Antibody Fv design against ferrous iron transport protein A

The target is ferrous iron transport protein A from Sedimentisphaera, possibly a single domain of it: MKLTEVPAGKICTIKSISAEDRYLKRFVEMGLRAGACVKVLRFAPLGDPIEVKLGNAFISIRCENAGNIEVDLADISN

The starting Fv, with its heavy chain (HC) and light chain (LC) each numbered sequentially: VH: EVQLVESGGGLVQPGGSLRLSCAASGFTFSEAAMVWVRQAPGKGLEWVAFILYDGSEKYYADTMKGRFTISRDNSKNTLYLQMNSLRAEDTAVYYCTRIDSEQTTFGVWGQGTLVTVSS VL: DIQMTQSPSSLSASVGDRVTITCSASSSIYIVYWYQQKPGKSPKPWIYRTSFLESGVPSRFSGSGSGTDFTLTISSLQPEDFATYYCQHSTYDSVTFGQGTKVEIK

The two are predicted to dock like this:
């Protein structure tokens, strides 16, 4: 699923990031890459941008860029 | 018992003006972003305007820009729509609605108020 | 602005039928919302963020899609499902609705 589809409060793992999205490359140094764990915190009122927690950083990503991030929802084991 | 109640609709001539009100109750109005949506008789939903919880940001559909002004008075728990230069195509039921802060849906709707623009 | 076109504009179906409503965007979008509206009533939120059901929405409803094409599906139509359904998309500063799909009793 795309990061844009993840509801608030959910944790997901990045599967891939489109190599064509040059804006997202600026966050690679903060750990925005395949295998990283992100938590979707909240949305701006119209649902764009998305605020996420990546490690200790809080970043805001426009949906046009977040739509280039493939994720899996974190497995919640009992 | 979250409620939104629109009022101020009526018959108005083309070129005229009208101010709609939306009274909010049962929630903290000053924390909610608000929207106006309209529906012409027998037609679909059309977005009109958006206002942030503190009034600092306002957005309008292109066809309403320059004619309609959204505003709010958080001390009175009231949302407003000032409509100027009204046209026949502005004839519709006007709904106020509250954006859900988590789901970003239009979660709560009023019953609507009818505006008729006719010569 | 992005235009949202629903297909079909209306349909007649029998109780128990599988119904699929399509929402097509003029360019790629990221998520859609769905609303149900019954005659004389205000719309209700129905599906959020493409595929998540609002509280109280029956599990026979599902949403899916990506890019330009999104769907709402009713696996087995029930009498209470006869309504008009709207898709909706937002950007950070604009909102667009589809024109609606009316689902009627055959």
């Amino acid at each position: 699923m795309k990061l844009t589809e993840v509801p608030a409060g959910k944790i997901c793992t990045i599967k891939s990031i489109s190599a064509e999205d040059r804006y997202l490359k600026r966050f690679v140094e903060m750990g925005l890459r395949a295998g990283a764990c992100v938590k979707v915190l909240r949305f701006a009122p119209l649902g764009d941008p998305i605020e996420v927690k990546l490690g200790n950083a809080f970043i805001s990503i426009r949906c046009e860029n977040a739509g280039n991030i493939e994720v899996d929802l974190a497995d919640i084991s009992n | 018992e979250v409620q939104l109640v629109e009022s101020g609709g009526g018959l108005v001539q083309p070129g005229g003006s009208l101010r709609l009100s939306c009274a909010a109750s049962g929630f903290t109005f000053s924390e909610a972003a608000m929207v106006w949506v309209r529906q012409a008789p027998g037609k679909g939903l059309e977005w009109v305007a958006f206002i942030l919880y503190d009034g600092s940001e306002k957005y309008y559909a292109d066809t309403m820009k320059g004619r309609f002004t959204i505003s709010r008075d958080n001390s009175k728990n009231t949302l407003y729509l000032q409509m100027n230069s009204l046209r026949a195509e502005d004839t519709a039921v006007y709904y106020c609605t509250r954006i859900d802060s988590e789901q970003t849906t239009f979660g709560v709707w009023g019953q609507g108020t009818l505006v008729t623009v006719s010569s | 602005d992005i235009q949202m076109t629903q297909s079909p504009s209306s349909l007649s179906a029998s109780v128990g039928d599988r119904v699929t409503i399509t929402c097509s965007a003029s360019s790629s979008i990221y998520i859609v919302y769905w609303y149900q509206q019954k005659p004389g009533k205000s719309p209700k939120p129905w599906i959020y963020r493409t595929s998540f059901l609002e509280s109280g929405v029956p599990s026979r409803f599902s949403g899916s899609g990506s890019g330009t094409d999104f769907t709402l599906t009713i696996s087995s139509l029930q009498p209470e499902d006869f309504a008009t359904y709207y898709c909706q998309h937002s950007t950070y500063d604009s909102v667009t609705f589809g024109q609606g799909t009316k689902v009627e009793i055959k």

All structures and binding outcomes here are computed predictions, not measurements.

Step 1. HC A33T+L52Q+I99A with LC Y30L is expected to hurt badly. In the starting design, which is our first working design, all three HC residues lie against target P45, while LC Y30 covers target T4, C63, E64 and G67. The variant has no reliable modelled position on the target. Disturbing the proline's surroundings while removing a broad aromatic contact may be too much, but no single swap can be blamed.

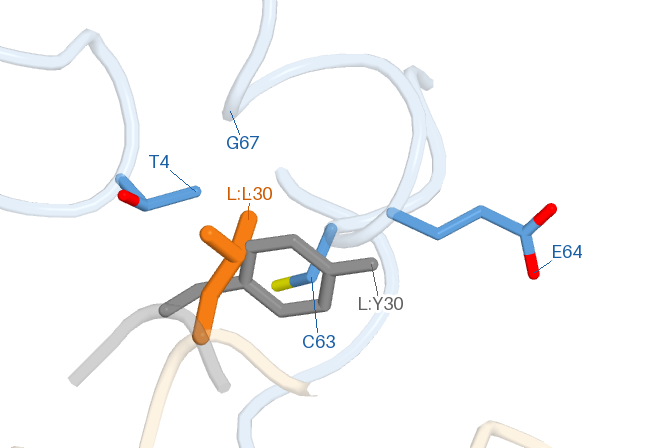
LC Y30L beside target T4, C63, E64 and G67, with the old side chain gray, the new one orange and target residues blue. Throughout, dashed lines are the polar contacts of just the one model drawn; the description keeps to bonds found in a majority of the models.

Step 2. For HC T104I with LC I31W, the expected harm is large. HC T104, in CDR-H3, sits against target loop residues P45 and G47 and the nearby F43, and LC I31 meets target T4 and E5. Both swaps add bulk at positions already in contact, so crowding is plausible. The predicted complex is too uncertain to check that.

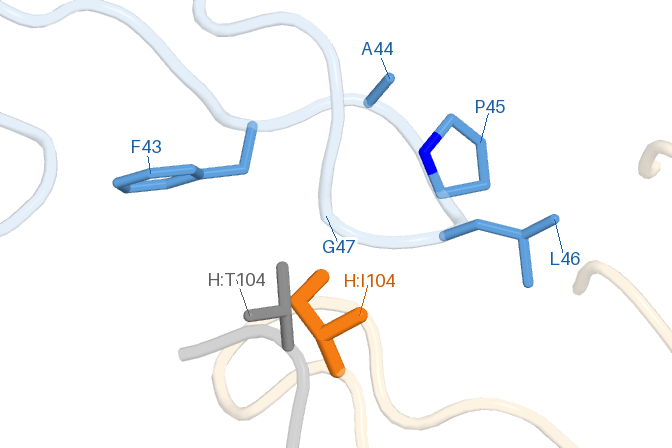
HC T104I with target residues F43 through G47.

Step 3. HC F50V+T104V with LC Y30S+T91Y is expected to hurt. HC V50 keeps target L46 but loses P45, and HC V104 trades P45 for L46. HC A33 and I99 also leave the proline, though HC Y53 arrives there. LC S30 retains only target T4, and LC Y91 is as peripheral as the threonine was. A new hydrogen bond from LC R49 to the target V6 backbone apparently cannot offset the thinner packing.

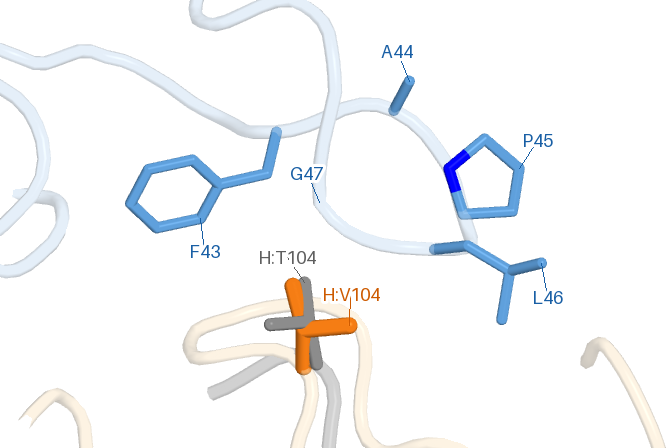
HC T104V with target residues F43 through G47.

Step 4. HC A33R with LC Y33R is expected to hurt severely. HC A33 rests on target P45, and LC Y33 grazes target G47. Long, charged arginines seem poorly suited to a proline and a glycine, which offer no countercharge. That is only an inference, since the variant cannot be placed with confidence.

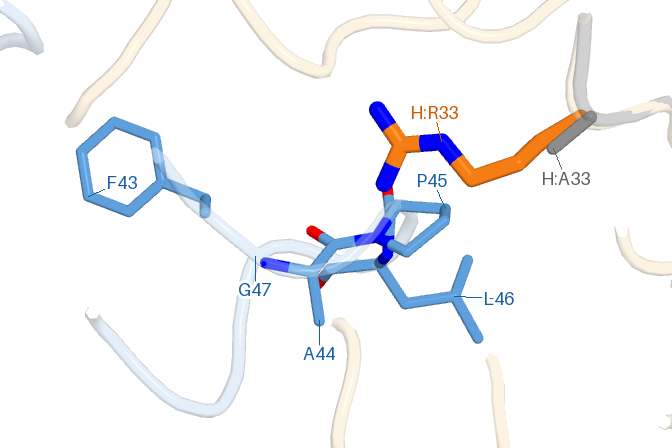
HC A33R, overlaid on the working design's pose, with target residues F43 through G47.

Step 5. HC F50Y with LC Y30K is another pair expected to hurt. HC Y50 still contacts target P45 and L46, but HC L52 slips off the proline. LC K30 keeps target T4, E64 and G67 and loses C63, with no salt bridge to E64 appearing. The added hydroxyl may suit the nonpolar loop poorly, or lysine may be a weak substitute for a flat ring.

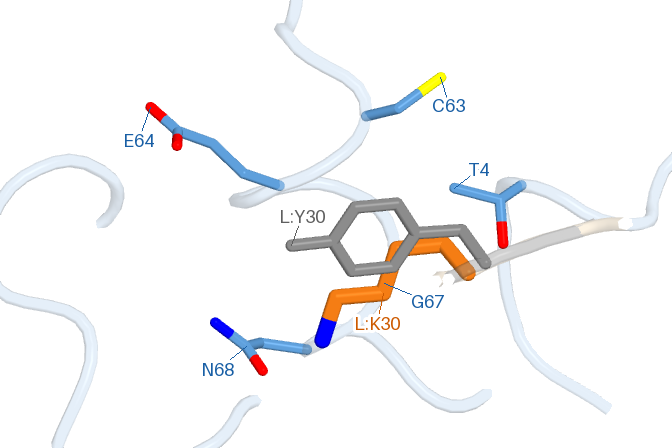
LC Y30K with target T4, C63, E64, G67 and N68.

Step 6. HC E102Q with LC F52W is expected to help, and becomes the working design. In CDR-L2, LC F52 contacted only target P7. Tryptophan keeps that, reaches target M1, K10 and L73, and hydrogen-bonds to the target E5 backbone. LC R49 also gains contact with E5. HC 102 stays at the fringe of target A8 and F43. The larger ring with its NH donor is the likelier source of the gain, although removing the HC charge could contribute.

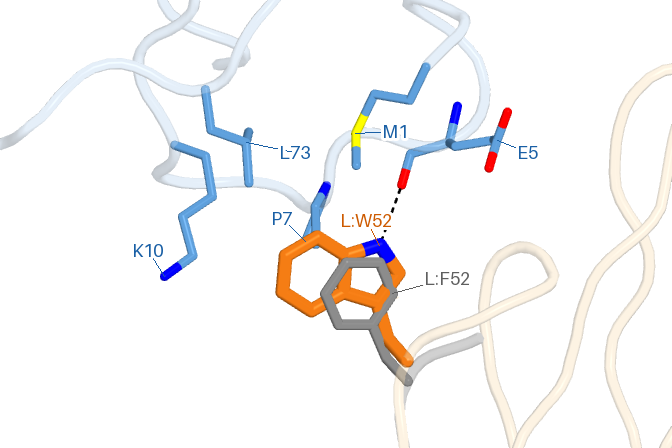
LC F52W with target M1, E5, P7, K10 and L73.

Step 7. A large expected loss comes with HC L52W+T104E and LC Y30N+D93V. Both new HC residues keep their predecessors' contacts, but that puts a carboxylate beside target F43, P45 and G47, where shedding water is probably costly. LC N30 holds target T4 and hydrogen-bonds to the C63 backbone, but gives up the ring's packing against C63 and E64. LC 93 remains marginal, and HC Q103 loses both target P7 and its hydrogen bond to the A8 backbone.

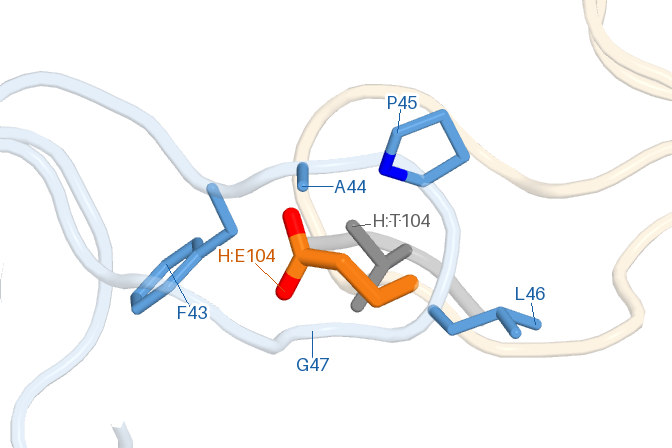
HC T104E with target residues F43 through G47.

Step 8. LC T50V+Y92S is expected to help, so both swaps join the working design. Replacing threonine's hydroxyl with a methyl accompanies firmer contact between LC 50 and target E5. LC S92 gives up the tyrosine's contact with target R62 and only skims L46 and D48. Meanwhile LC I31 moves from target T4 and E5 to G47 and C63, and HC A33 loosens from P45. A better overall seating may explain the gain, but the contacts are mixed.

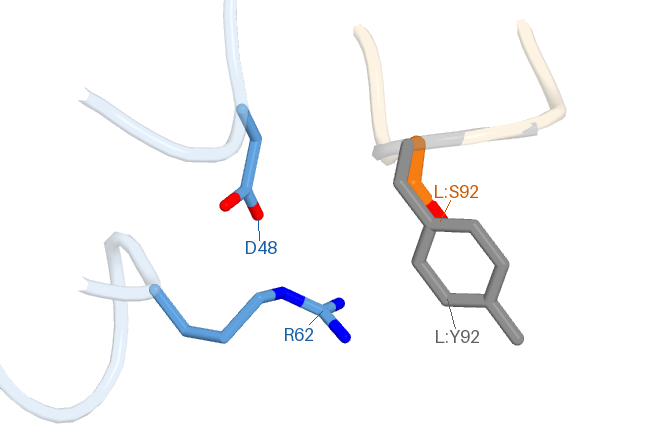
LC Y92S with target D48 and R62.

Step 9. HC A33S+L52S+D100N with LC I31V is expected to help and is carried forward. HC S33 restores close contact with target P45, while HC S52 lets go of it. HC 100 has no lasting target contact before or after. LC V31 withdraws from target G47 and only brushes T4 and C63. HC Q103 loses its target P7 and A8 interactions, and LC W52 loses target K10. With so much contact lost, the interface does not readily explain the improvement.

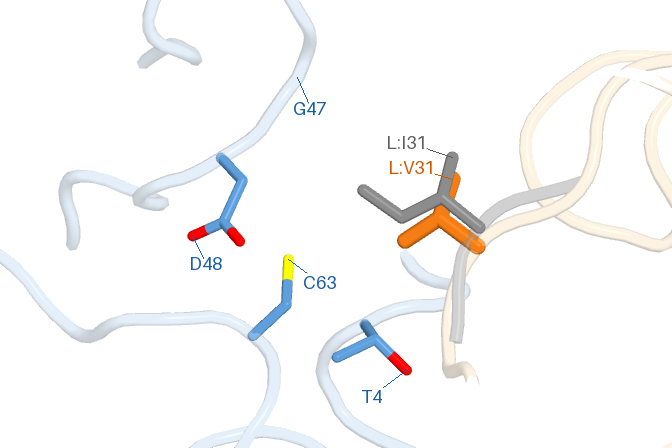
LC I31V with target T4, G47, D48 and C63.

Step 10. HC T104I with LC W52M+S90F+T91M is expected to hurt a great deal. HC I104 shifts from target P45 to L46, and HC I99 loses the proline too. LC M52 keeps target P7 but neither L73 nor the E5 hydrogen bond. LC F90 contacts target L46 as serine did, and LC M91 stays peripheral. LC Y30 also loses target G67 and its backbone hydrogen bond to T4. New contacts from HC Y59 and LC V31 seem small compensation.

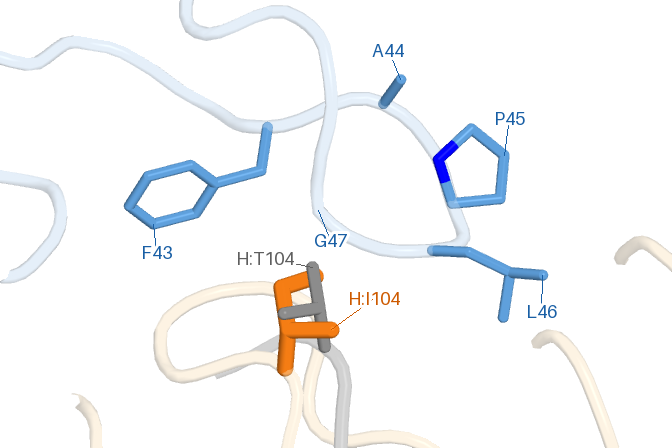
HC T104I with target residues F43 through G47.

Step 11. The expected effect of HC S33A+T104L with LC Y33T+Y48F is strongly harmful. HC A33, L104 and I99 all lose target P45, with L104 turning to L46. LC T33 no longer reaches the target, while framework residue LC F48 preserves the P7 contact. Hydrogen bonds from LC Y30 to target T4 and LC R49 to target G47 disappear. Valine, isoleucine and leucine at HC 104 have now each accompanied the same shift, suggesting that threonine helps seat this loop.

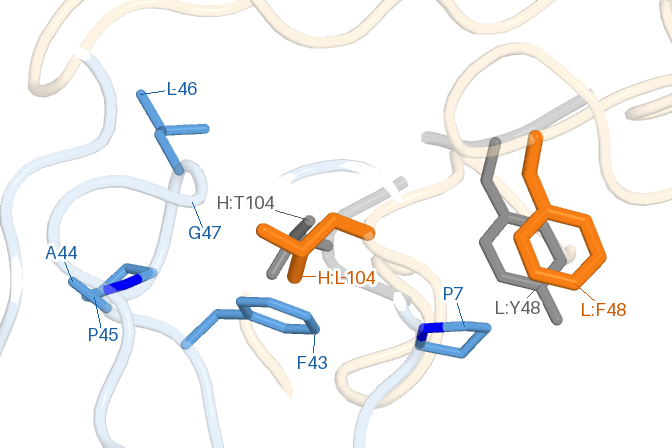
HC T104L and LC Y48F with target P7 and F43 through G47.

Step 12. HC F50Q+I99V with LC Y48R+T91P is expected to hurt heavily. HC Q50 is only loosely against target P45 and L46, and the shorter HC V99 hardly reaches P45. LC R48 likewise loosens from target P7, while LC P91 remains marginal. HC Q103 recovers its hydrogen bond to target A8, but those from LC Y30 to target T4 and LC R49 to target G47 go. Both target prolines lose an aromatic partner, a plausible cost given how well such rings stack.

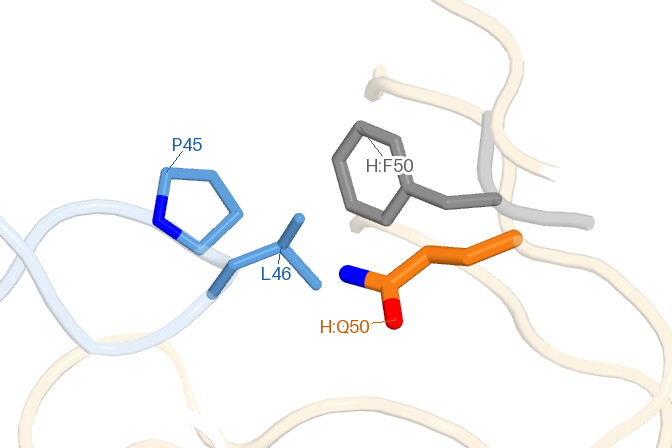
HC F50Q with target P45 and L46.

Step 13. LC S90A+S92D is expected to make little difference, and the working design stays. LC A90 eases away from target L46, and LC D92 skims L46 and D48 as serine did. Even an acid near target D48 is tolerated in this pair, perhaps because this edge of CDR-L3 stays exposed to water.

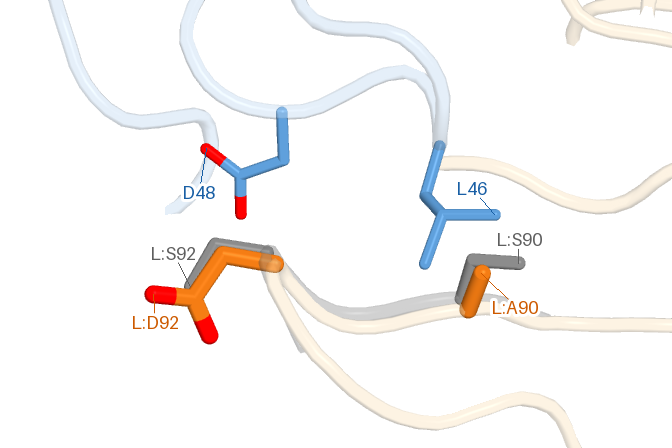
LC S92D and S90A with target L46 and D48.

Step 14. With LC T91K+S92Y, expected binding is about unchanged, and neither swap is kept. The restored LC Y92 contacts target D48 and R62 and makes a backbone hydrogen bond to D48, while LC K91 stays on the margin. LC V31 gains target C63, but LC Y30 loses its hydrogen bond to T4. These may cancel, and the result cautions against crediting step 8 to the serine alone.

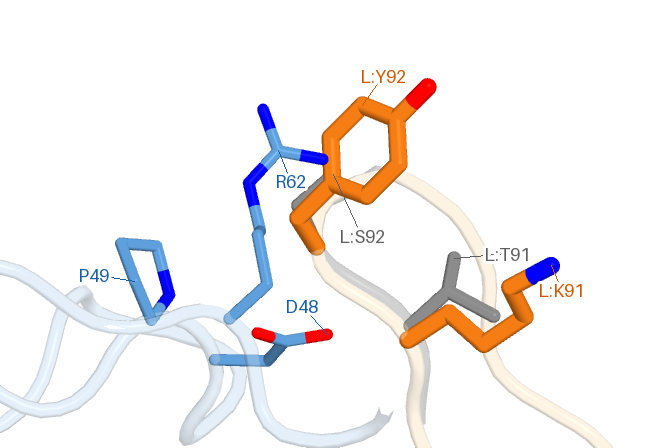
LC S92Y and T91K with target D48, P49 and R62.

Step 15. HC F50L with LC Y48I is expected to hurt sharply. HC L50 holds target L46 but not P45, and LC I48 only grazes target P7. LC V95 loses target L46 and LC Y30 its hydrogen bond to T4, although HC Q103 regains target A8. Both replacements are hydrophobic, so ring shape and reach probably matter at one or both positions.

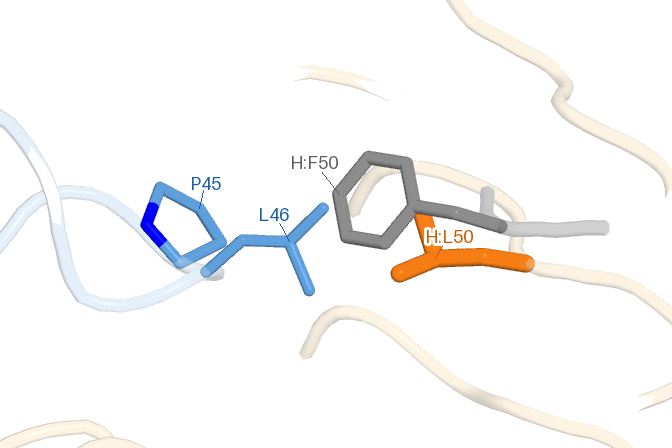
HC F50L with target P45 and L46.

Step 16. LC W52N+T91S is expected to be roughly neutral and is not adopted. LC N52 loses target L73 but keeps P7 and the hydrogen bond to the E5 backbone, and LC S91 remains peripheral. LC S51 adds a hydrogen bond to target E5 and LC V31 gains C63, while LC Y30 loses packing against T4 and G67. Tolerance of a much smaller residue suggests that hydrogen bonding at LC 52 may matter more than bulk.

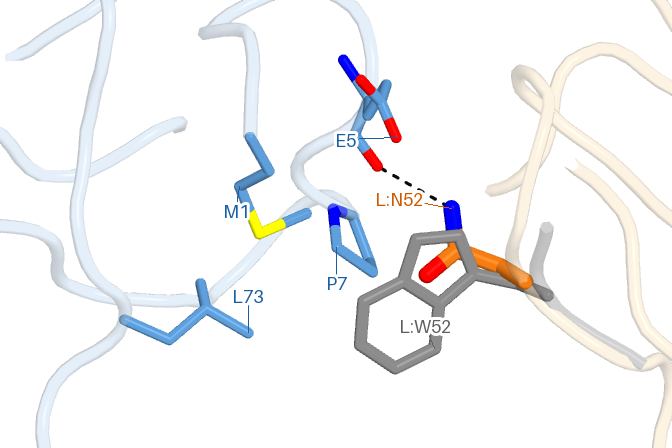
LC W52N with target M1, E5, P7 and L73.

Step 17. No real change is expected from LC S94N+V95L, so the working design stands. LC 94 only brushes target L46 with either side chain. LC L95 loses valine's contact with that leucine, while LC S90 gains a hydrogen bond to its backbone, possibly an even trade.

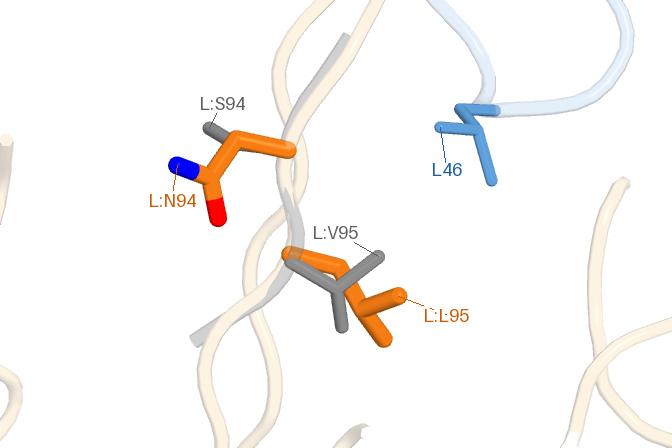
LC V95L and S94N with target L46.

Step 18. LC Y33V+W52L is expected to hurt greatly. LC V33 loses the tyrosine's light contact with target L46 and G47. LC L52, like methionine earlier, keeps target P7 but loses L73 and cannot donate the side-chain hydrogen bond to E5. HC T104 also leaves target P45, LC Y48 leaves P7, and LC Y30 loses its hydrogen bond to T4. Losses this widespread hint that LC Y33 may support the site beyond its own contacts.

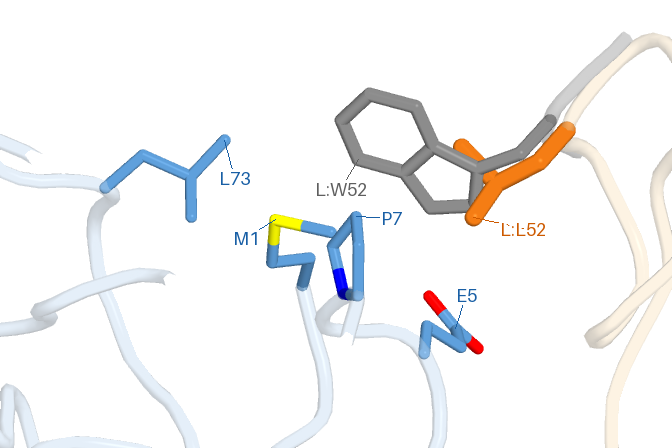
LC W52L with target M1, E5, P7 and L73.

The best design overall is the one from step 9, carrying HC A33S+L52S+D100N+E102Q and LC I31V+T50V+F52W+Y92S. It has a confidently modelled interface and is predicted to bind far better than the start: VH: EVQLVESGGGLVQPGGSLRLSCAASGFTFSEASMVWVRQAPGKGLEWVAFISYDGSEKYYADTMKGRFTISRDNSKNTLYLQMNSLRAEDTAVYYCTRINSQQTTFGVWGQGTLVTVSS VL: DIQMTQSPSSLSASVGDRVTITCSASSSIYVVYWYQQKPGKSPKPWIYRVSWLESGVPSRFSGSGSGTDFTLTISSLQPEDFATYYCQHSTSDSVTFGQGTKVEIK

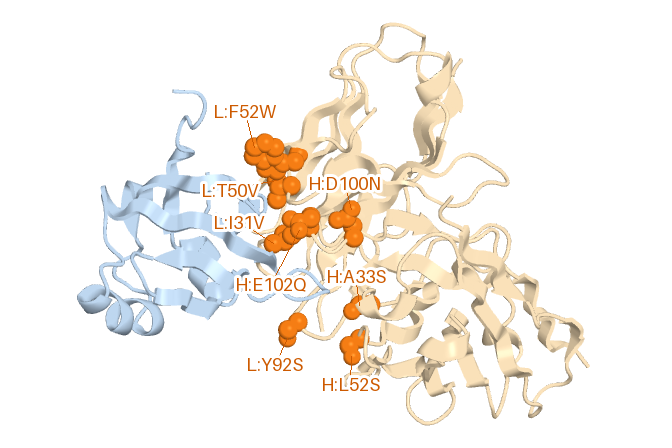
The whole final complex, with the target pale blue, the binder pale orange and side chains that differ from the start as orange spheres.

So what does this target want? Swaps always came in groups, so these preferences are inferred. The predictions favor a close, uncharged fit around the target's F43 to G47 loop, especially P45. That means phenylalanine at HC 50, isoleucine at HC 99, threonine at HC 104 and a small residue such as serine at HC 33.

Along the target's N-terminal stretch, they favor LC Y30 across T4, C63, E64 and G67, LC Y48 against P7, and LC V50 against E5. LC R49 links the two regions by hydrogen-bonding to the backbones of target T4 and G47. LC 52 appears to want a donor for the target E5 backbone, with tryptophan also covering P7 and L73 and asparagine a workable alternative.

The predictions argue against charged or larger residues at HC 33 and 104, purely aliphatic ones at LC 52, and replacing HC F50 or LC Y30, Y33 or Y48. CDR-L3, around target L46 and D48, looks more forgiving, though extra contacts there brought no clear predicted gain.